Mutating a minibinder against a Bacteroidota globin-family protein

The target is a globin family profile domain-containing protein from Bacteroidota, and the sequence used here may be just one domain of it. The site is a mostly helical surface, with a few loop residues, where aromatic and aliphatic side chains lie among polar and charged ones.

Target sequence: MTKEELISIARQLKQPSKKTQKEFEDKLDIILSDVNKIMLSRPDLIMLIGENNEAMMLDNHRNQLRFMNSMFMCFNPEILIETVLWVFRAYPNHGFNLTYWPAMLNVVLDEIEKELSNDAFNQLKPFYTWLLIYQPFFTKLANQ

The starting design is a helical minibinder of 65 residues: MFRRIVELMKKDLTPEEAAELDRAARKVQRRIRRSSPPSAFKIAVELYSAAVEDGLLEEAKRRRR

Folding the sequences together gives this model.
């Protein structure tokens, strides 16, 4: 799969409603707190992020949630892809296992389902499933 | 990567808006050069999020009817 094909798929993601974006924004700190707690308590944490990387992981949770909120305010599929590729180049060089991303994103998705209305969850879920489904292609494209 | 994201942000901006973004990006660029790549990602997210929160990118997108 080429980068252009991946961008074409991302263009099919629909900008969430303003109401949904505001729900996510209003709950962002609660979601962040719970994602932090769940990830910090994982028995396999050191395998996912390497030693002495807890602070970097917590920063990543905040940055990822803030970035997604900005995408929900004003979706740009090209910026989404460029940012994802940057992340996939950067974090393995600092000890993060590639399996960290699916583990963390599934926790985020579970917390969104818990905290937001069903309608808001249904509008945001496609963004997270896109991130999860195309993980192998992010890795491949980041290393080219 | 930071420069490519800035280029994408500028696509729909007027020359005046692009100049403002470039000034903000230059300030951030020095911080990014002095940072590890994960910290550089945080700084770039801060720039992009601020541009969205100020309405800059939404206004540009609306002009593109």
């Amino acid at each position: 799969m080429t980068k252009e094909e991946l961008i074409s798929i991302a263009r099919q993601l629909k900008q969430p409603s303003k109401k949904t974006q505001k729900e996510f924004e209003d709950k962002l700190d609660i979601i962040l707190s719970d994602v932090n707690k769940i990830m910090l308590s994982r028995p396999d944490l050191i395998m996912l992020i390497g030693e002495n990387n807890e602070a970097m992981m917590l920063d990543n949770h905040r940055n990822q949630l803030r970035f997604m909120n900005s995408m929900f305010m004003c979706f740009n599929p090209e910026i989404l892809i460029e940012t994802v590729l940057w992340v996939f180049r950067a974090y393995p060089n600092h000890g993060f296992n590639l399996t960290y991303w699916p583990a963390m994103l599934n926790v985020v998705l579970d917390e969104i389902e818990k905290e937001l209305s069903n309608d808001a969850f249904n509008q945001l879920k496609p963004f997270y499933t896109w991130l999860l489904i195309y993980q192998p292609f992010f890795t491949k494209l980041a290393n080219q | 990567m930071f420069r490519r994201i800035v280029e994408l942000m500028k696509k729909d901006l007027t020359p005046e808006e692009a100049a403002e973004l470039d000034r903000a990006a230059r300030k951030v660029q020095r911080r990014i050069r002095r940072s590890s790549p994960p910290s550089a990602f945080k700084i770039a997210v801060e720039l992009y999020s601020a541009a969205v929160e100020d309405g800059l990118l939404e206004e540009a997108k609306r002009r593109r009817r």

Every structure and every change in binding described here is a computed prediction, and none has been checked by measurement. Each candidate is made from the best design so far, called the parent, and compared with it.

Candidate 1. The mutation is Leu8 to Arg, in the binder's first helix, where the leucine rests against the target's Glu78, Ile79 and Glu82. The variant is predicted to engage the target less strongly than the parent, which stays. No reliable bound arrangement emerges. The glutamates might seem to invite a positive charge, but leucine probably suits this spot because it covers Ile79 and the nonpolar stems of those acidic side chains.

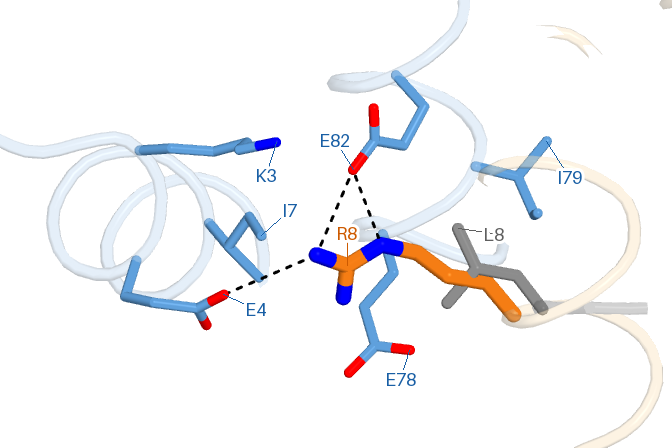
Leu8 to Arg near the target's Glu78, Ile79 and Glu82, with the old side chain gray, the new one orange and target residues blue, as in all the close-ups. The close-ups each come from a single predicted structure, whose polar contacts are dashed; a bond that most other predictions lack is treated as absent in the text.

Candidate 2. Two mutations come together, Ser36 to Pro and Lys42 to Thr. The binder's Ser36, in a loop, only grazes the target's His94, while Lys42, in the third helix, lies against the target's Asn63. Predicted binding holds about steady, and neither mutation is kept. Pro36 finds no lasting partner, and Thr42 stays against Asn63 while hydrogen bonding to it and to the target's Asp59. These new bonds bring the pair no evident net gain.

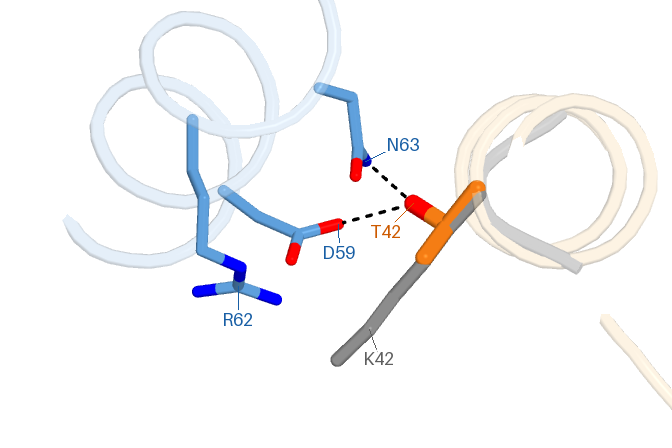
Lys42 to Thr beside the target's Asp59, Arg62 and Asn63.

Candidate 3. Ser49 to Gly removes a side chain in the binder's third helix that touches the target's Arg66 and hydrogen bonds to its Ser70. The modelled association is on par with the parent's, so the parent stands. Gly49 merely brushes Ser70. Elsewhere the binder gains contacts with the target's Ile79, Thr83 and Trp101, while its loop prolines let go of Met56 and His94. The serine's hydrogen bond seems dispensable, or is offset by these shifts.

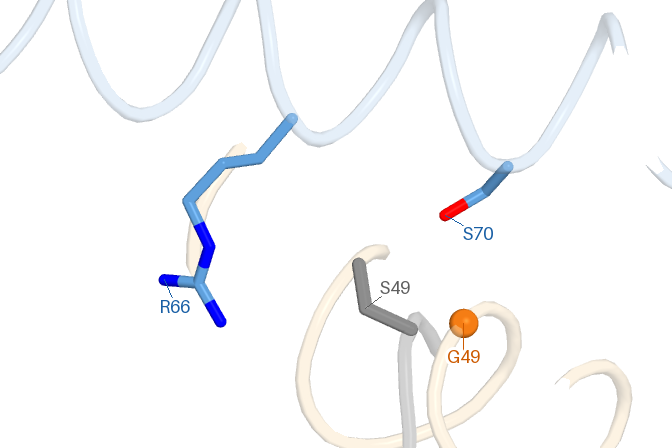
Ser49 to Gly near the target's Arg66 and Ser70.

Candidate 4. Next comes Ser49 to Phe, which places a large ring where the binder's serine meets the target's Arg66 and Ser70. Computed binding worsens sharply, and the mutation is dropped. The complex cannot be modelled with confidence. Since serine and glycine both fit, the likely problem is too little room between the binder's helix and the target's.

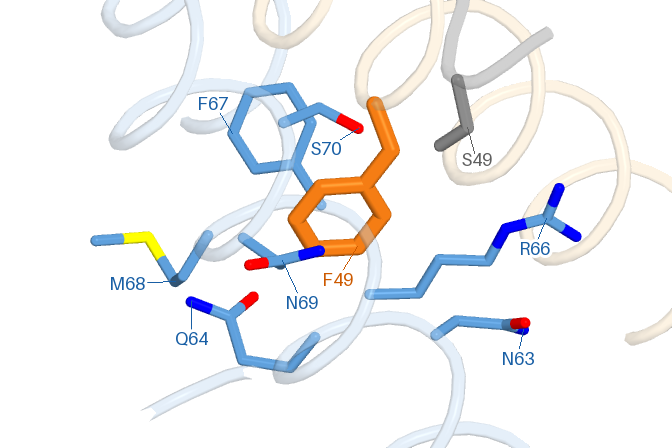
Ser49 to Phe, overlaid on the parent's pose, with the target's Arg66, Phe67, Ser70 and their neighbours.

Candidate 5. Lys42 to Leu replaces the binder's charged side chain beside the target's Asn63 with a hydrophobic one. This variant is expected to engage the target about as strongly as the parent, which is retained. Leu42 lies against Asn63 just as lysine does, suggesting that this contact does not need a positive charge.

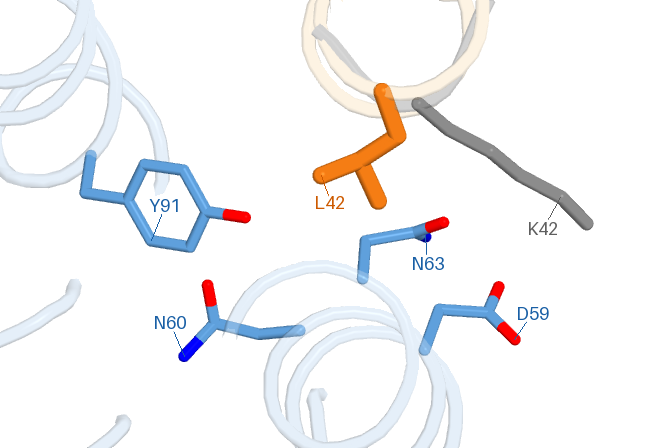
Lys42 to Leu among the target's Asp59, Asn60, Asn63 and Tyr91.

Candidate 6. Leu57 to Ile alters a residue in the binder's fourth helix that has only glancing contact with the target's Cys74. Predicted binding deteriorates, and leucine stays. There is no trustworthy model of the complex, and so faint a contact does not explain the loss. Isoleucine branches close to the backbone and may disturb the helix or the binder's own packing.

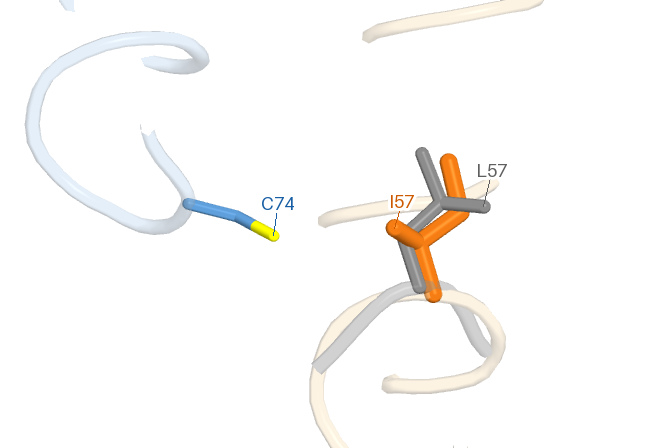
Leu57 to Ile near the target's Cys74.

Candidate 7. Ile32 to Val, in a binder loop, is paired with Ile43 to Gln, in the third helix. Neither isoleucine has a persistent contact with the target. The computed association is favored over the parent's, and this double mutant becomes the parent. The new residues also stay clear of the target, but the binder's Met1 now reaches the target's Thr83, Ile5 reaches Ile79, and Pro38 reaches Trp86. The effect is presumably indirect, perhaps through how the binder settles, and cannot be assigned to either mutation alone.

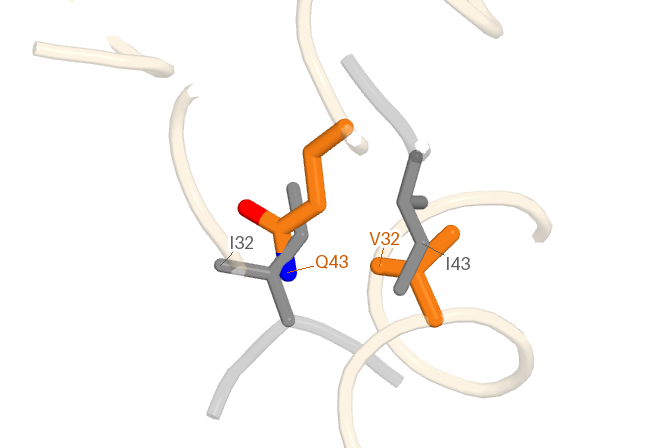
Ile32 to Val and Ile43 to Gln, with the old binder overlaid on the new pose and no target residue near enough to draw.

Candidate 8. The mutation here is Phe41 to Leu. From the binder's third helix, the ring touches the target's Asn63, Gln64, Phe67, Thr83, Trp86 and Val87. Binding worsens in the prediction, so phenylalanine remains. Leu41 holds only Trp86 and Val87. The binder's Ser49 regains its hydrogen bond to the target's Ser70, but the recent Met1 and Pro38 contacts disappear. Leucine is probably too small to fill this largely hydrophobic hollow.

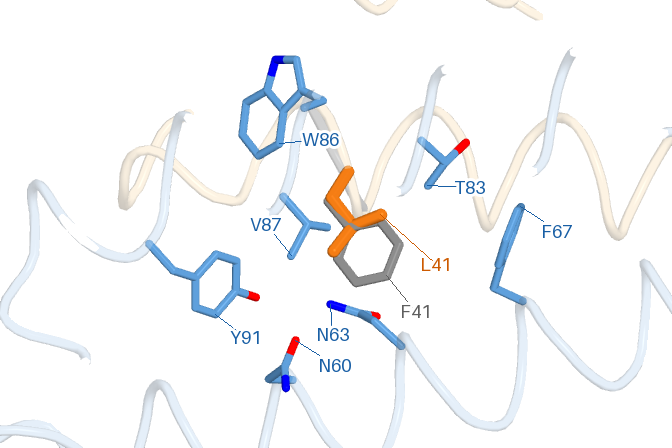
Phe41 to Leu among the target's Asn63, Phe67, Thr83, Trp86 and Val87.

Candidate 9. Tyr48 to Leu is combined with Ser49 to Phe. The binder's Tyr48 lies against the target's Ser70, Met71 and Ile79 and hydrogen bonds to the backbone of Cys74, while Ser49 in this parent only skims Arg66 and Ser70. The variant is predicted to engage the target far less strongly, and both mutations are discarded. The binder adopts a different pose, with Leu48 on the target's Trp86 and Phe49 on Asn63, Phe67 and Thr83. Phe49 is already very damaging alone in candidate 4, so the cost of losing the tyrosine cannot be read from this pair.

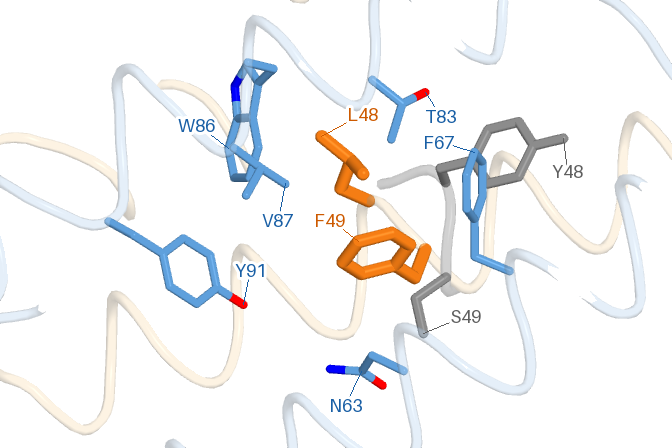
Tyr48 to Leu and Ser49 to Phe near the target's Asn63, Phe67, Thr83 and Trp86, with the old binder overlaid on the new pose.

Candidate 10. Leu8 to Phe puts an aromatic ring where the binder's leucine meets the target's Glu78, Ile79 and Glu82. Modelled binding declines, and the parent is unchanged. Phe8 touches the same residues, so the contacts alone do not account for the decline. Taken with the arginine result, it suggests that the spot prefers a compact aliphatic shape.

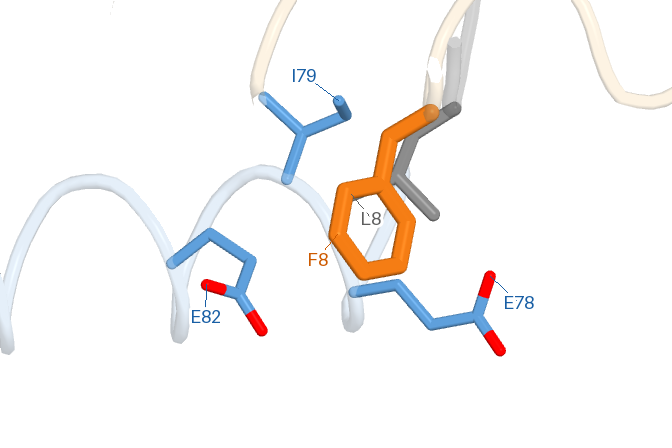
Leu8 to Phe against the target's Glu78, Ile79 and Glu82.

Candidate 11. Pro37 to Gly changes a binder loop residue that, in the current parent, has no stable contact with the target. The predicted association is favored, and this candidate becomes the parent. Gly37 only brushes the target's His94, which hardly explains the gain. Exchanging a rigid residue for a flexible one may let the loop fit the surface more comfortably.

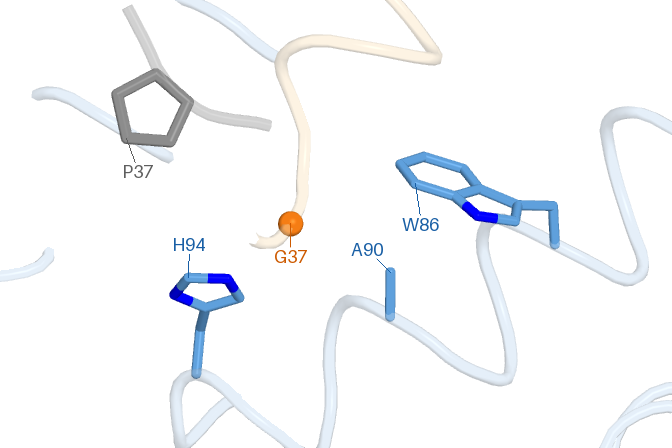
Pro37 to Gly near the target's Trp86, Ala90 and His94, with the old binder overlaid on the new pose.

Candidate 12. Ala40 to Glu changes a small residue in the binder's third helix that sits against the target's Trp86. Computed binding worsens greatly, and alanine is kept. No dependable pose is found. Glutamate probably forces both bulk and charge into a space suited to a methyl group against an aromatic ring.

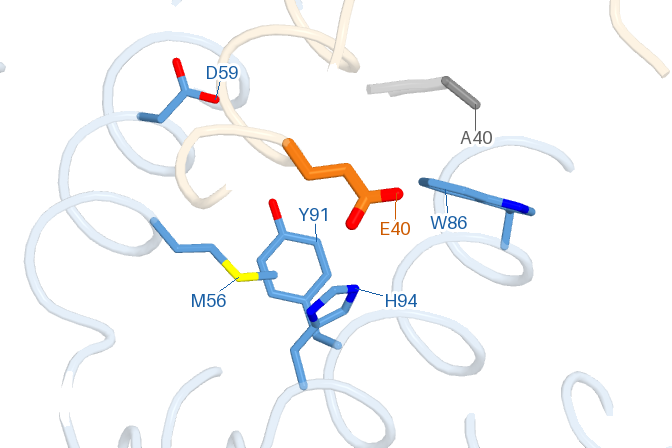
Ala40 to Glu, overlaid on the parent's pose, with the target's Met56, Asp59, Trp86, Tyr91 and His94.

Candidate 13. Lys42 to Thr returns, this time alone. In this parent the binder's lysine touches the target's Asn63 and forms a salt bridge with Asp59. The variant is predicted to engage the target more strongly and takes over as parent. Thr42 gives up the salt bridge and hydrogen bonds to Asn63, while the binder's Phe41 trades the target's Phe67 for Tyr91. A short polar side chain may fit better beside the altered loop. The same mutation brings no gain alongside Pro36 in candidate 2, so its benefit seems to depend on the surrounding sequence.

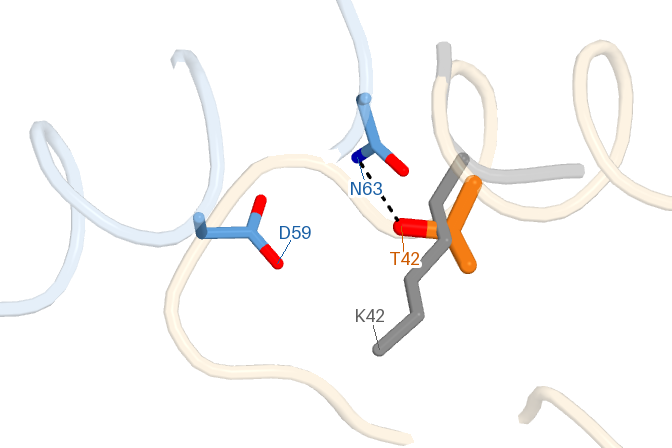
Lys42 to Thr beside the target's Asp59 and Asn63.

Candidate 14. Ser36 to Pro is also tried alone, with the binder's serine now resting on the target's Ala55 and Asp59. Predicted binding holds roughly level, so serine stays. Pro36 keeps the same partners, which suggests that this contact does not rely on the serine hydroxyl.

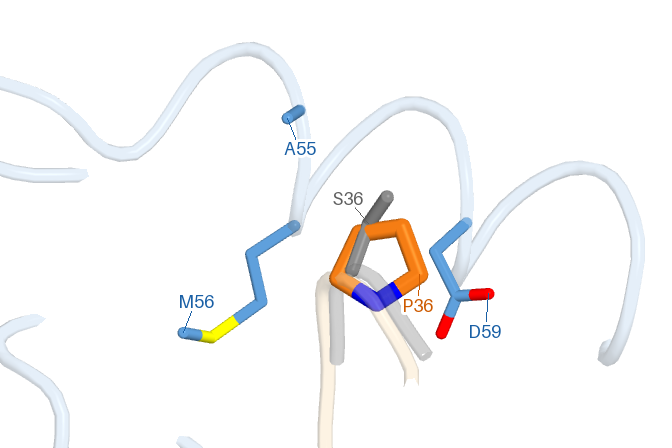
Ser36 to Pro near the target's Ala55, Met56 and Asp59.

Candidate 15. Pro38 to Met accompanies Phe41 to Gln. The binder's Pro38 contacts the target's Met56, Trp86 and Tyr91, and Phe41 contacts Asn63, Thr83, Trp86, Val87 and Tyr91. The modelled association is disfavored relative to the parent's, and neither mutation is adopted. Met38 additionally reaches Ala90 and His94, while Gln41 hydrogen bonds to Asn60 and Tyr91 but loses Thr83. The binder also gains contacts with the target's Cys74 and Asn76, but its Ile5 and Ser36 lose theirs. Losing the ring is a plausible cause, given candidate 8, although Met38 may share the blame.

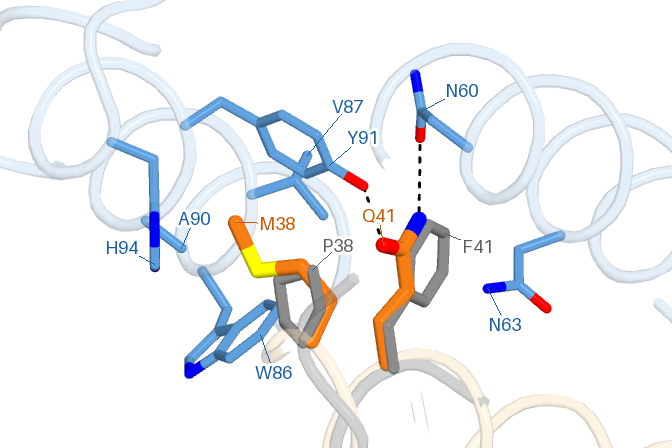
Pro38 to Met and Phe41 to Gln among the target's Asn60, Asn63, Trp86, Tyr91 and His94.

Candidate 16. The mutations are Ile5 to Leu and Tyr48 to Trp. Both binder residues touch the target's Ile79, and Tyr48 also meets Ser70 and Met71 and hydrogen bonds to the Cys74 backbone. Predicted binding falls steeply, and the parent stands. Leu5 still touches Ile79. Trp48 keeps the tyrosine's packing partners and adds Asn76, but its hydrogen bond goes to the Ser70 backbone instead, and the binder's Arg4 no longer lies against the target's Glu82. The larger ring may pry the surfaces apart, though a contribution from Leu5 cannot be excluded.

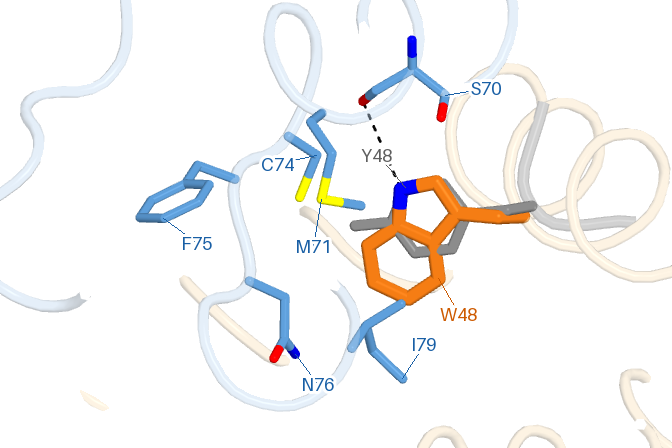
Tyr48 to Trp among the target's Ser70, Met71, Cys74, Asn76 and Ile79.

The best design overall is candidate 13, which carries Ile32 to Val, Pro37 to Gly, Lys42 to Thr and Ile43 to Gln. It is predicted to bind far better than the starting design, and its interface is modelled with confidence.

Final sequence: MFRRIVELMKKDLTPEEAAELDRAARKVQRRVRRSSGPSAFTQAVELYSAAVEDGLLEEAKRRRR

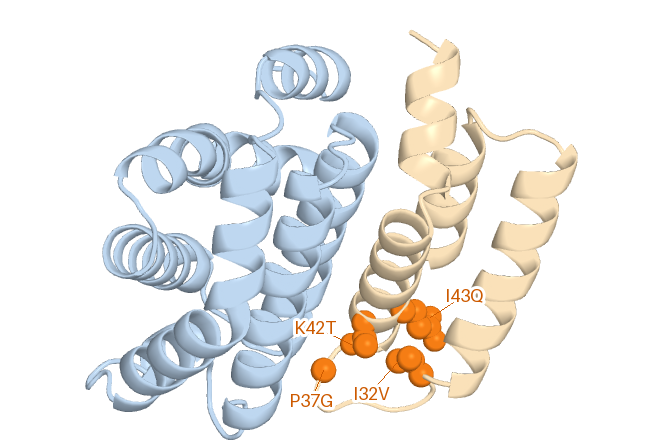
The whole final complex, with the target pale blue, the binder pale orange and the side chains that differ from the start as orange spheres.

For this target, the predictions favor a binder whose third helix supplies well-fitted aromatic rings. Phe41 fills the hollow around the target's Thr83, Trp86, Val87 and Tyr91. Tyr48 covers the target's Met71 and Ile79 and bonds to the Cys74 backbone, although it is never changed alone. Near these rings the binder's side chains are best kept small, with alanine at 40 against the target's Trp86 and serine or glycine at 49. The first helix contributes a compact aliphatic Leu8 over the target's Ile79.

Around this core, the models favor a flexible Gly37 and, in that setting, a short polar Thr42, which in the final complex hydrogen bond to the target's Asp59 and Asn63 respectively. Val32 and Gln43 help as a pair from outside the interface. Salt bridges join the binder's Arg4, Lys11 and Glu46 to the target's Glu82, Glu78 and Arg66, but their value is untested. The predictions argue against glutamate at binder position 40, a large ring at 49, arginine or phenylalanine at 8, isoleucine at 57, and giving up the ring at 41.